The target was the virulence protein msgA from Enterobacteriaceae, or possibly one domain of it. Its binding site lay mainly on helices and neighbouring strands, where hydrophobic side chains sat beside acidic ones.

Target sequence: MFVELVYDKRNVDGLVGAREIILAELTKRVHQIFPDAEVRVKPMQANGLNSDASKSDREKLNRMLEEMFEDANMWLVND

Starting antibody Fv: VH: QVQLVQSGAEVKKPGASVKVSCKAFGYIFMFGYIHWVRQAPGQGLEWVGWIETFLGRTNYAQKFQGRVTMTRDTSISTAYMELSRLRSDDTAVYYCARSQKRRGGIDIWGQGTMVTVSS VL: DIQMTQSPSSVSASVGDRVTIACRASESISNYLNWYQQRPGKAPQLLIYAASKLQSGVPSRFSGSGSGTDFTLTINSLQPEDFATYYCQQSYEYPSTFGGGTKLEIK

Co-folded model of the target and the binder:
């Protein structure tokens, strides 16, 4: 299984190390439900979640992603 | 500072459409939710719908289903609400407003956009 | 849809008074109840979220309580700037719904 988050880099231009911070948090949360998943992030000019997961597993990933973004002010911090 | 700035007032005839814009400042727009809430003159608040800004997923009140379209453009941190087949009872101030969590409070409100529908 | 019933629809009070506004949900919404203040000609502002949590920058004279179906906003020692309309809103399930509002007027 792979999970790849594509996010609009223009929304985080002012945040140093955004890619690494997002990858670390996504990896942590994905591995809590799919420990063996390959996790990737791509800063681009679009938003998306790419995966080869089944429909039901993609629903789990979508719920996880919603929770992750709701908590962004807790984990996406700049020193 | 965190703020939402809306497009200016609109006057429309019945049967027309209106598109209101809502530009976000001071926070990471692709996270969270933009709600649209309207208020007819002298009346209370009415929830129209929300758009989740990362993927653009929407939820609309049943009353507006089929007439409202909510979109966003993350490149310019802007949300849009388009309301079609306008009627005189659509005359209201339309607010865009943010929540960080789906079930959270709506903590930042735009200044409102007056939409007047008259013949 | 979950119906939100606010009472009273209006209240007259004096500066320094204590005012209580009630909000009732047609079914349990746990603590997903928010309170807003709207001054004349202005956008609403969040006062209370999660039934009882005070929004940043809101004076401590505002408080919220309740869970399930019955909720209360209390304003202690009213100030001139508190004369406004107050709305409750459930964010438990979507479509979200607001109460009908309570207009707080100076006596």
């Amino acid at each position: 299984m792979f999970v790849e988050l594509v996010y609009d880099k223009r929304n985080v231009d002012g945040l140093v190390g955004a890619r690494e911070i997002i990858l670390a948090e996504l990896t942590k949360r994905v591995h809590q439900i799919f420990p063996d998943a390959e996790v990737r992030v791509k800063p681009m000019q679009a938003n998306g979640l790419n995966s080869d997961a089944s429909k039901s597993d993609r629903e789990k990933l979508n719920r996880m992603l919603e929770e992750m973004f709701e908590d962004a002010n807790m984990w996406l911090v700049n020193d | 500072q965190v703020q939402l700035v809306q497009s200016g007032a609109e006057v429309k005839k019945p049967g027309a459409s209106v598109k209101v814009s809502c530009k976000a400042f001071g926070y990471i727009f692709m996270f969270g939710y933009i709600h649209w809430v309207r208020q007819a003159p002298g009346q209370g608040l009415e929830w129209v719908g929300w758009i989740e800004t990362f993927l653009g997923r929407t939820n609309y009140a049943q009353k507006f289903q089929g007439r409202v379209t909510m979109t966003r453009d993350t490149s310019i941190s802007t949300a849009y609400m388009e309301l079609s087949r306008l009627r005189s009872d659509d005359t209201a101030v339309y607010y865009c407003a943010r929540s960080q969590k789906r079930r959270g409070g709506i903590d930042i409100w735009g200044q409102g956009t007056m939409v007047t529908v008259s013949s | 849809d979950i119906q939100m019933t606010q009472s009273p629809s209006s209240v007259s009070a004096s500066v320094g008074d204590r005012v209580t506004i009630a909000c009732r949900a047609s079914e349990s919404i746990s603590n997903y109840l928010n309170w807003y203040q709207q001054r004349p000609g202005k956008a609403p502002q969040l006062l209370i979220y999660a039934a009882s949590k005070l929004q940043s920058g809101v004076p401590s004279r505002f408080s919220g309580s309740g869970s399930g179906t019955d909720f209360t906003l209390t304003i202690n020692s009213l100030q001139p700037e508190d004369f406004a309309t107050y709305y409750c809103q459930q964010s438990y399930e979507y479509p979200s719904t607001f109460g009908g509002g309570t207009k707080l007027e100076i006596k």

All structures and binding outcomes here were computed, not measured. Residues were numbered sequentially along each chain, without an antibody numbering scheme.

The first mutant made heavy-chain Glu52Trp and Leu55Phe in CDR-H2. Glu52 had no steady contact, while Leu55 rested on target Gly48. Next to the starting design, the mutant was predicted to bind about equally well and was not kept. Trp52 met target Glu66, and Phe55 reached Gly48, Leu49 and Leu65, so added contact alone was evidently not enough.

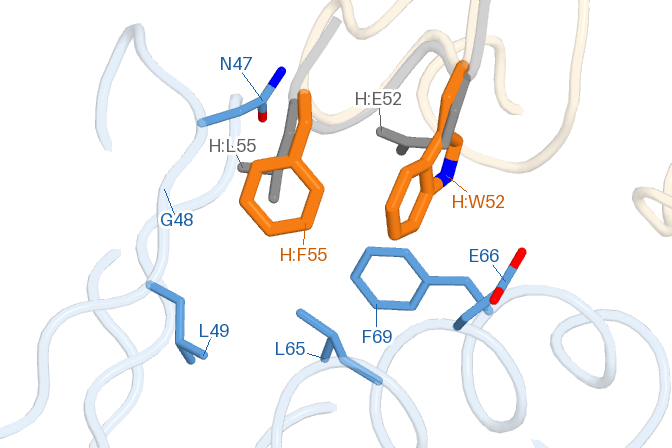
Heavy-chain Glu52Trp and Leu55Phe near target Gly48, Leu49, Leu65 and Glu66, with old side chains gray, new ones orange and target residues blue. In every panel, a dashed line is a polar contact in that particular model; the description keeps to bonds found in a majority of the models.

Heavy-chain Phe29Tyr and Arg57Gly changed a CDR-H1 residue that grazed target Asn11 and a CDR-H2 residue that grazed Asn62. Predicted binding was greatly weakened. No reliable pose emerged, and such faint contacts did not explain the loss; the loops may have changed shape.

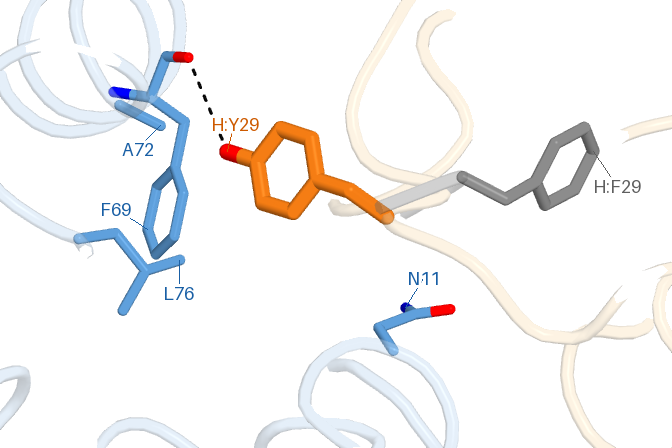
Heavy-chain Phe29Tyr near target Asn11, Phe69, Ala72 and Leu76.

Heavy-chain Phe31Tyr and Arg57Tyr came next. Phe31, in CDR-H1, lay against target Phe69, Ala72 and Leu76, while Arg57 only brushed Asn62. Once these changes were made, the modelled interaction was undermined. The pose was uncertain, but a hydroxyl might have been unwelcome in that hydrophobic patch.

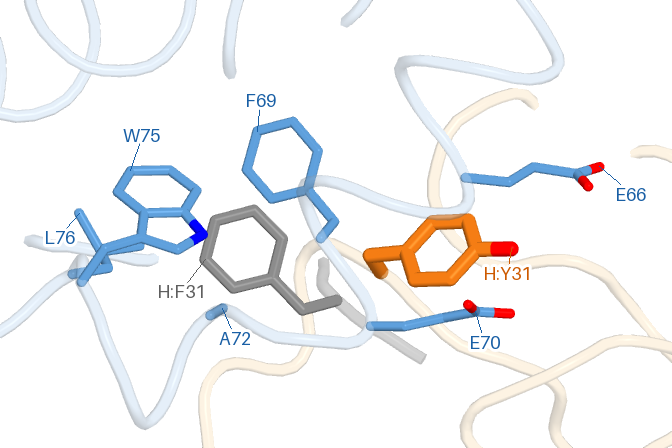
Heavy-chain Phe31Tyr near target Phe69, Ala72, Trp75 and Leu76.

Heavy-chain Glu52Trp returned with Gln100Tyr in CDR-H3. Glu52 lacked a steady partner, and Gln100 lightly touched target Glu70 and Asn73. Next to the starting design, this mutant was predicted to bind better, and it became the current lead. Trp52 lay against target Glu66 and Phe69, and Tyr100 against Asn73. Heavy-chain Phe31 gained target Trp75 and heavy-chain Arg57 formed a salt bridge with Glu66, although hydrogen bonds were lost elsewhere. The broad indole probably filled vacant space, but neither change was tested alone.

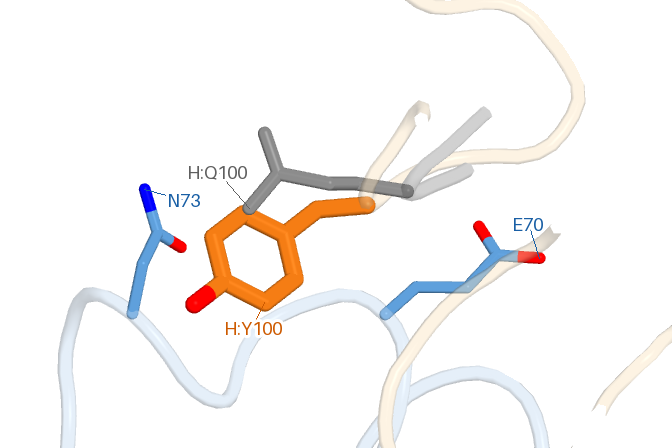
Heavy-chain Gln100Tyr near target Glu70 and Asn73.

Heavy-chain Tyr33Arg and Phe54Leu were made on that lead. Tyr33, in CDR-H1, hydrogen-bonded to target Glu70, and Phe54, in CDR-H2, sat among target Leu5, Tyr7, Asn47, Leu65 and Phe69. Predicted binding fell sharply. There was no dependable pose, though leucine may have underfilled the largely hydrophobic pocket.

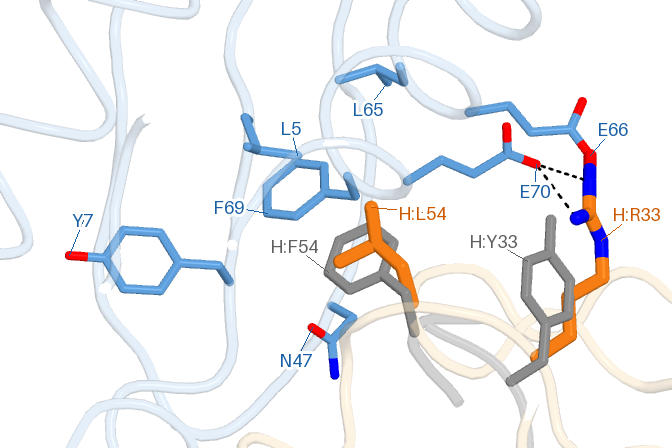
Heavy-chain Tyr33Arg and Phe54Leu near target Leu5, Tyr7, Phe69 and Glu70.

Heavy-chain Phe54His and Lys101His changed the same pocket residue and a CDR-H3 lysine that lay along target Glu70 and formed a salt bridge with Asp71. With both in place, the computed interaction was severely undermined. The pose was unresolved. Histidine is more polar than phenylalanine and usually uncharged, so it could have suited neither role.

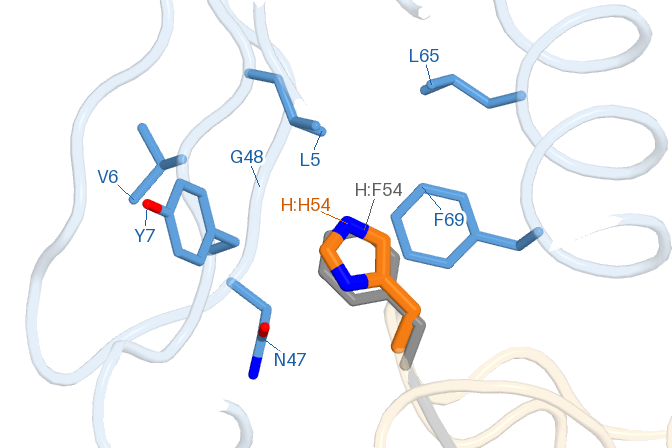
Heavy-chain Phe54His near target Leu5, Tyr7, Leu65 and Phe69.

Heavy-chain Tyr100Met was paired with light-chain Tyr94Asp in CDR-L3. Tyr100 rested on target Asn73, whereas Tyr94 had no steady contact. Compared with the current lead, the mutant was expected to bind better, and both changes were carried forward. Met100 only grazed target Phe69, Glu70 and Ala72, and Asp94 found no steady partner. Heavy-chain Arg102 regained a backbone hydrogen bond to target Glu70, while heavy-chain Met30 lost its own to Asn11. These contacts did not readily explain the gain.

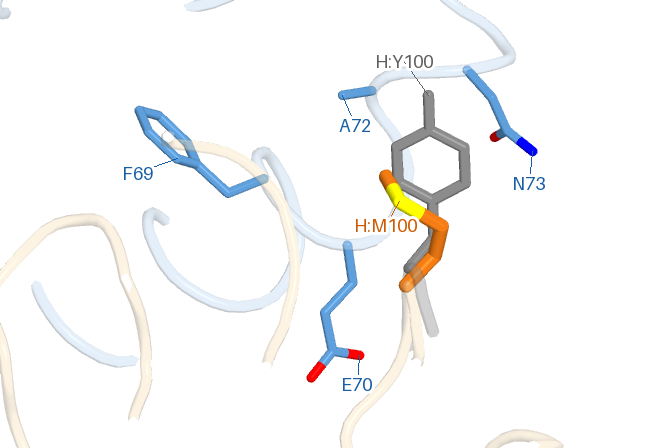
Heavy-chain Tyr100Met near target Phe69, Glu70, Ala72 and Asn73.

Heavy-chain Phe31Ala and Met100Asn followed. Phe31 covered target Phe69, Ala72, Trp75 and Leu76, and Met100 skimmed Phe69, Glu70 and Ala72. The prediction was for much weaker binding. Ala31 scarcely reached target Phe69 and Ala72, and Asn100 only brushed Glu70 and Asn73. Removing the ring probably uncovered the hydrophobic patch, though Asn100 may also have contributed.

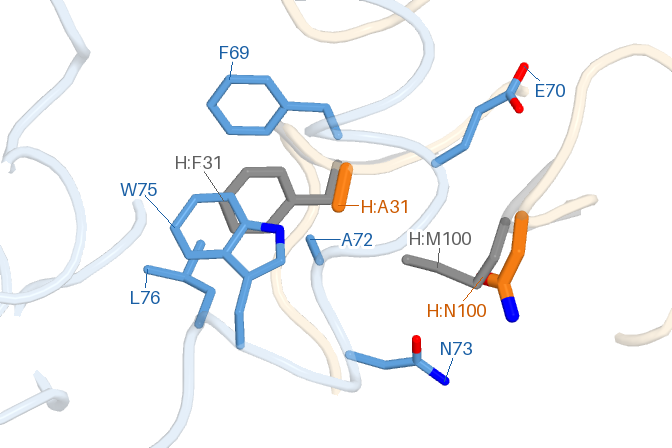
Heavy-chain Phe31Ala and Met100Asn near target Phe69, Ala72, Asn73, Trp75 and Leu76.

Heavy-chain Trp52Thr and Arg57Thr replaced the indole lying on target Leu65, Glu66 and Phe69 and the arginine paired with Glu66. Once they were made, the modelled interaction was badly undermined. Neither threonine kept a steady contact, suggesting that both were too short to supply the lost packing or replace the salt bridge.

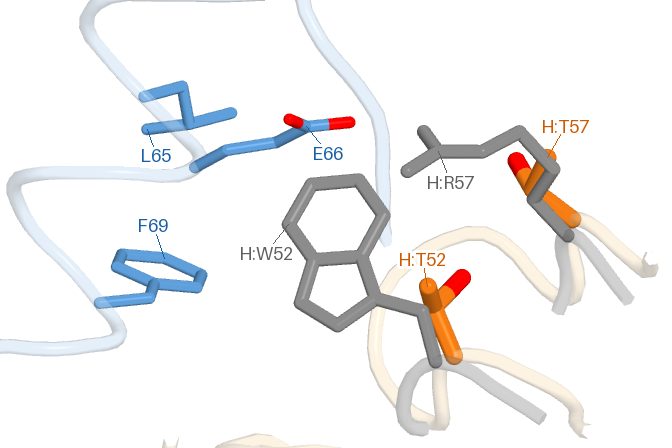
Heavy-chain Trp52Thr and Arg57Thr near target Leu65, Glu66 and Phe69.

Heavy-chain Met30Gln and Tyr33Arg both fell in CDR-H1. Met30 lay against target Tyr7 and Asn11, and Tyr33 touched and hydrogen-bonded to Glu70. Next to the current lead, this mutant was predicted to bind far worse, and it gave no trustworthy pose. Both mutants carrying Arg33 had now fared poorly, hinting that nearby acids did not make arginine a substitute for tyrosine, although each had another change.

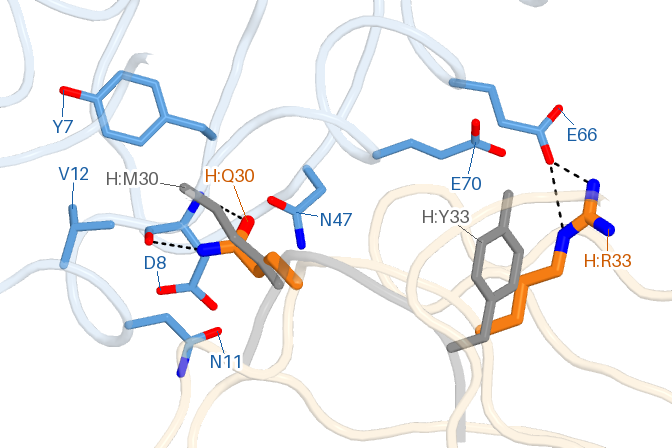
Heavy-chain Met30Gln and Tyr33Arg near target Tyr7, Asn11, Glu66 and Glu70.

Heavy-chain Phe54Tyr and Leu55Asn changed the pocket ring and its neighbour, which rested on target Asn47. Predicted binding was weakened. Tyr54 kept the pocket contacts and hydrogen-bonded to the backbone of target Val6 and Gly48, while Asn55 lost steady contact. The new bonds perhaps failed to repay the cost of burying a hydroxyl and losing the leucine.

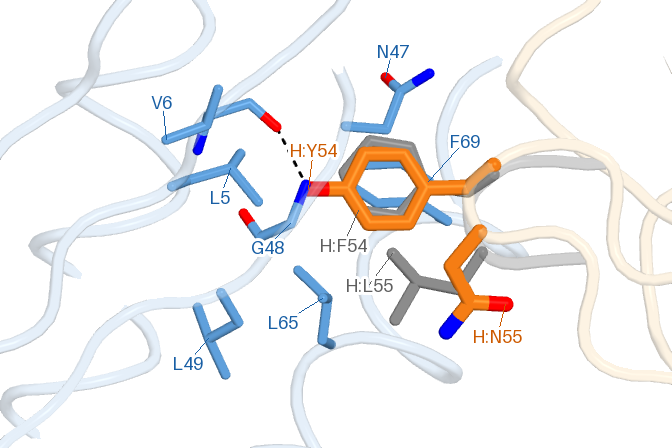
Heavy-chain Phe54Tyr and Leu55Asn near target Val6, Asn47, Gly48 and Phe69.

Heavy-chain Phe29Asn and Phe54Pro replaced one ring that grazed target Asn11 and another that filled the pocket. With these changes, the computed interaction was severely undermined. No pose could be trusted, but proline lacks an aromatic surface and may also have distorted CDR-H2.

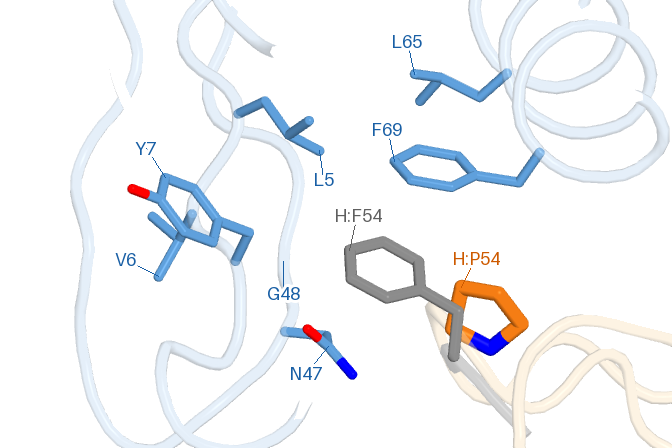
Heavy-chain Phe54Pro near target Leu5, Tyr7, Leu65 and Phe69.

Heavy-chain Arg57Asp and Lys101Arg changed the salt-bridge partners of target Glu66 and Asp71, respectively. Against the current lead, the mutant was expected to bind worse. Asp57 had no steady contact, Arg101 paired with target Glu67 and Glu70 instead, and heavy-chain Tyr33 lost its hold on Glu70. Repulsion between Asp57 and the acidic helix was a plausible contributor.

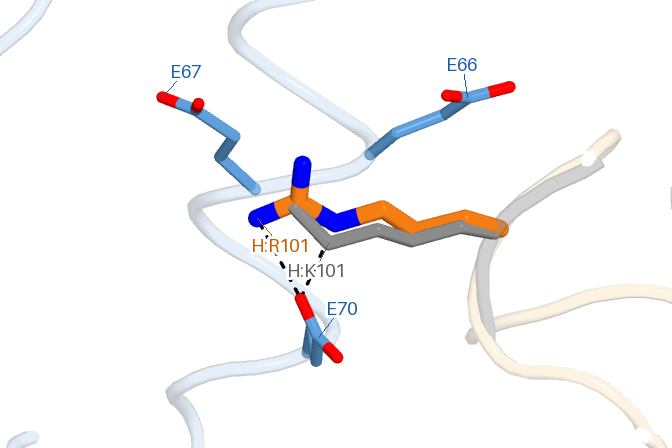
Heavy-chain Lys101Arg near target Glu66, Glu67 and Glu70, with the old binder laid onto the new pose.

Heavy-chain Ile28Leu and Phe29Ile altered CDR-H1, where Ile28 lay against target Asn11 and Val12 and Phe29 brushed Asn11. Predicted binding was greatly weakened. Leu28 only grazed Asn11, Ile29 had no steady contact, and heavy-chain Met30, Phe31 and Phe54 lost target Tyr7, Trp75 and Leu65, respectively. Such scattered losses suggested that the original pair helped seat the loops.

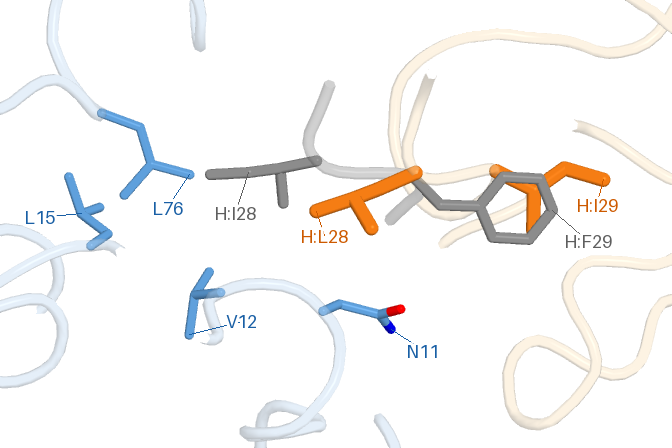
Heavy-chain Ile28Leu and Phe29Ile near target Asn11, Val12, Leu15 and Leu76.

Heavy-chain Trp52Asn was combined with Lys101Arg. Trp52 covered target Leu65, Glu66 and Phe69, and Lys101 engaged Glu70 and Asp71. Once both were changed, the modelled interaction was much weaker. Arg101 kept the lysine's contacts here, whereas Asn52 scarcely reached target Glu66, making the missing indole the likelier cause.

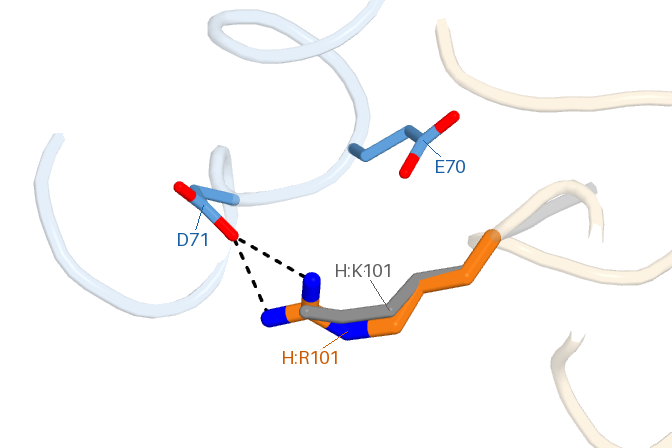
Heavy-chain Lys101Arg near target Glu70 and Asp71.

Heavy-chain Phe54Leu and Arg102His changed the pocket ring and a CDR-H3 residue with a backbone hydrogen bond to target Glu70. Next to the current lead, the mutant was predicted to bind far worse. His102 preserved that bond, but Leu54 retained only target Phe69, which pointed to an underfilled pocket.

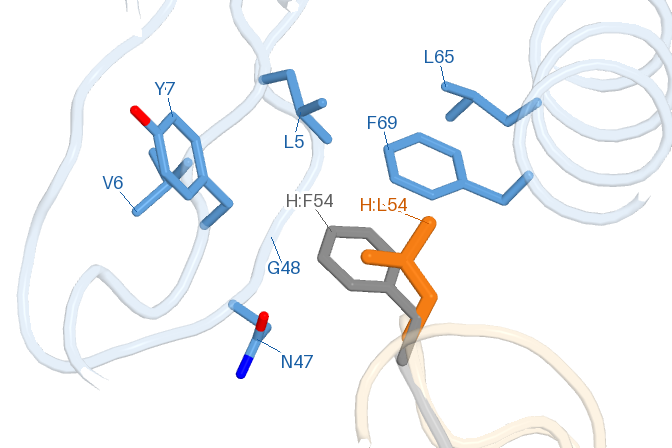
Heavy-chain Phe54Leu near target Leu5, Tyr7, Asn47, Leu65 and Phe69.

The best design overall was the seventh mutant, which differed from the start by heavy-chain Glu52Trp and Gln100Met and light-chain Tyr94Asp. It was predicted to bind far better than the starting design, with moderate confidence in the modelled interface.

Final sequence: VH: QVQLVQSGAEVKKPGASVKVSCKAFGYIFMFGYIHWVRQAPGQGLEWVGWIWTFLGRTNYAQKFQGRVTMTRDTSISTAYMELSRLRSDDTAVYYCARSMKRRGGIDIWGQGTMVTVSS VL: DIQMTQSPSSVSASVGDRVTIACRASESISNYLNWYQQRPGKAPQLLIYAASKLQSGVPSRFSGSGSGTDFTLTINSLQPEDFATYYCQQSYEDPSTFGGGTKLEIK

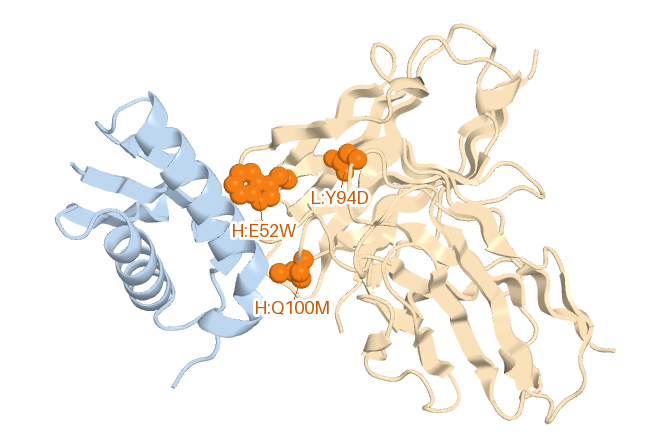
The whole final complex, with the target pale blue, the binder pale orange and side chains that differ from the start as orange spheres.

The predictions favored an interface carried by heavy-chain aromatics: Phe54 in the pocket around target Leu5, Tyr7, Leu65 and Phe69, Phe31 on target Phe69, Ala72, Trp75 and Leu76, and Trp52 across target Leu65, Glu66 and Phe69. Along the target's acidic helix, they favored heavy-chain Arg57 and Lys101 as positive partners for Glu66 and Asp71, and heavy-chain Tyr33 as a hydrogen-bond donor to Glu70. Hydrophobic heavy-chain Ile28, Phe29 and Met30 were best left intact near target Asn11. Heavy-chain Met100 and light-chain Asp94 were favored together, for unclear reasons.

Because changes came in pairs, these single-position preferences remained inferences. The predictions argued against shrinking the central rings or making them more polar, placing an acid opposite the acidic helix, and assuming that a residue with little target contact was free to change.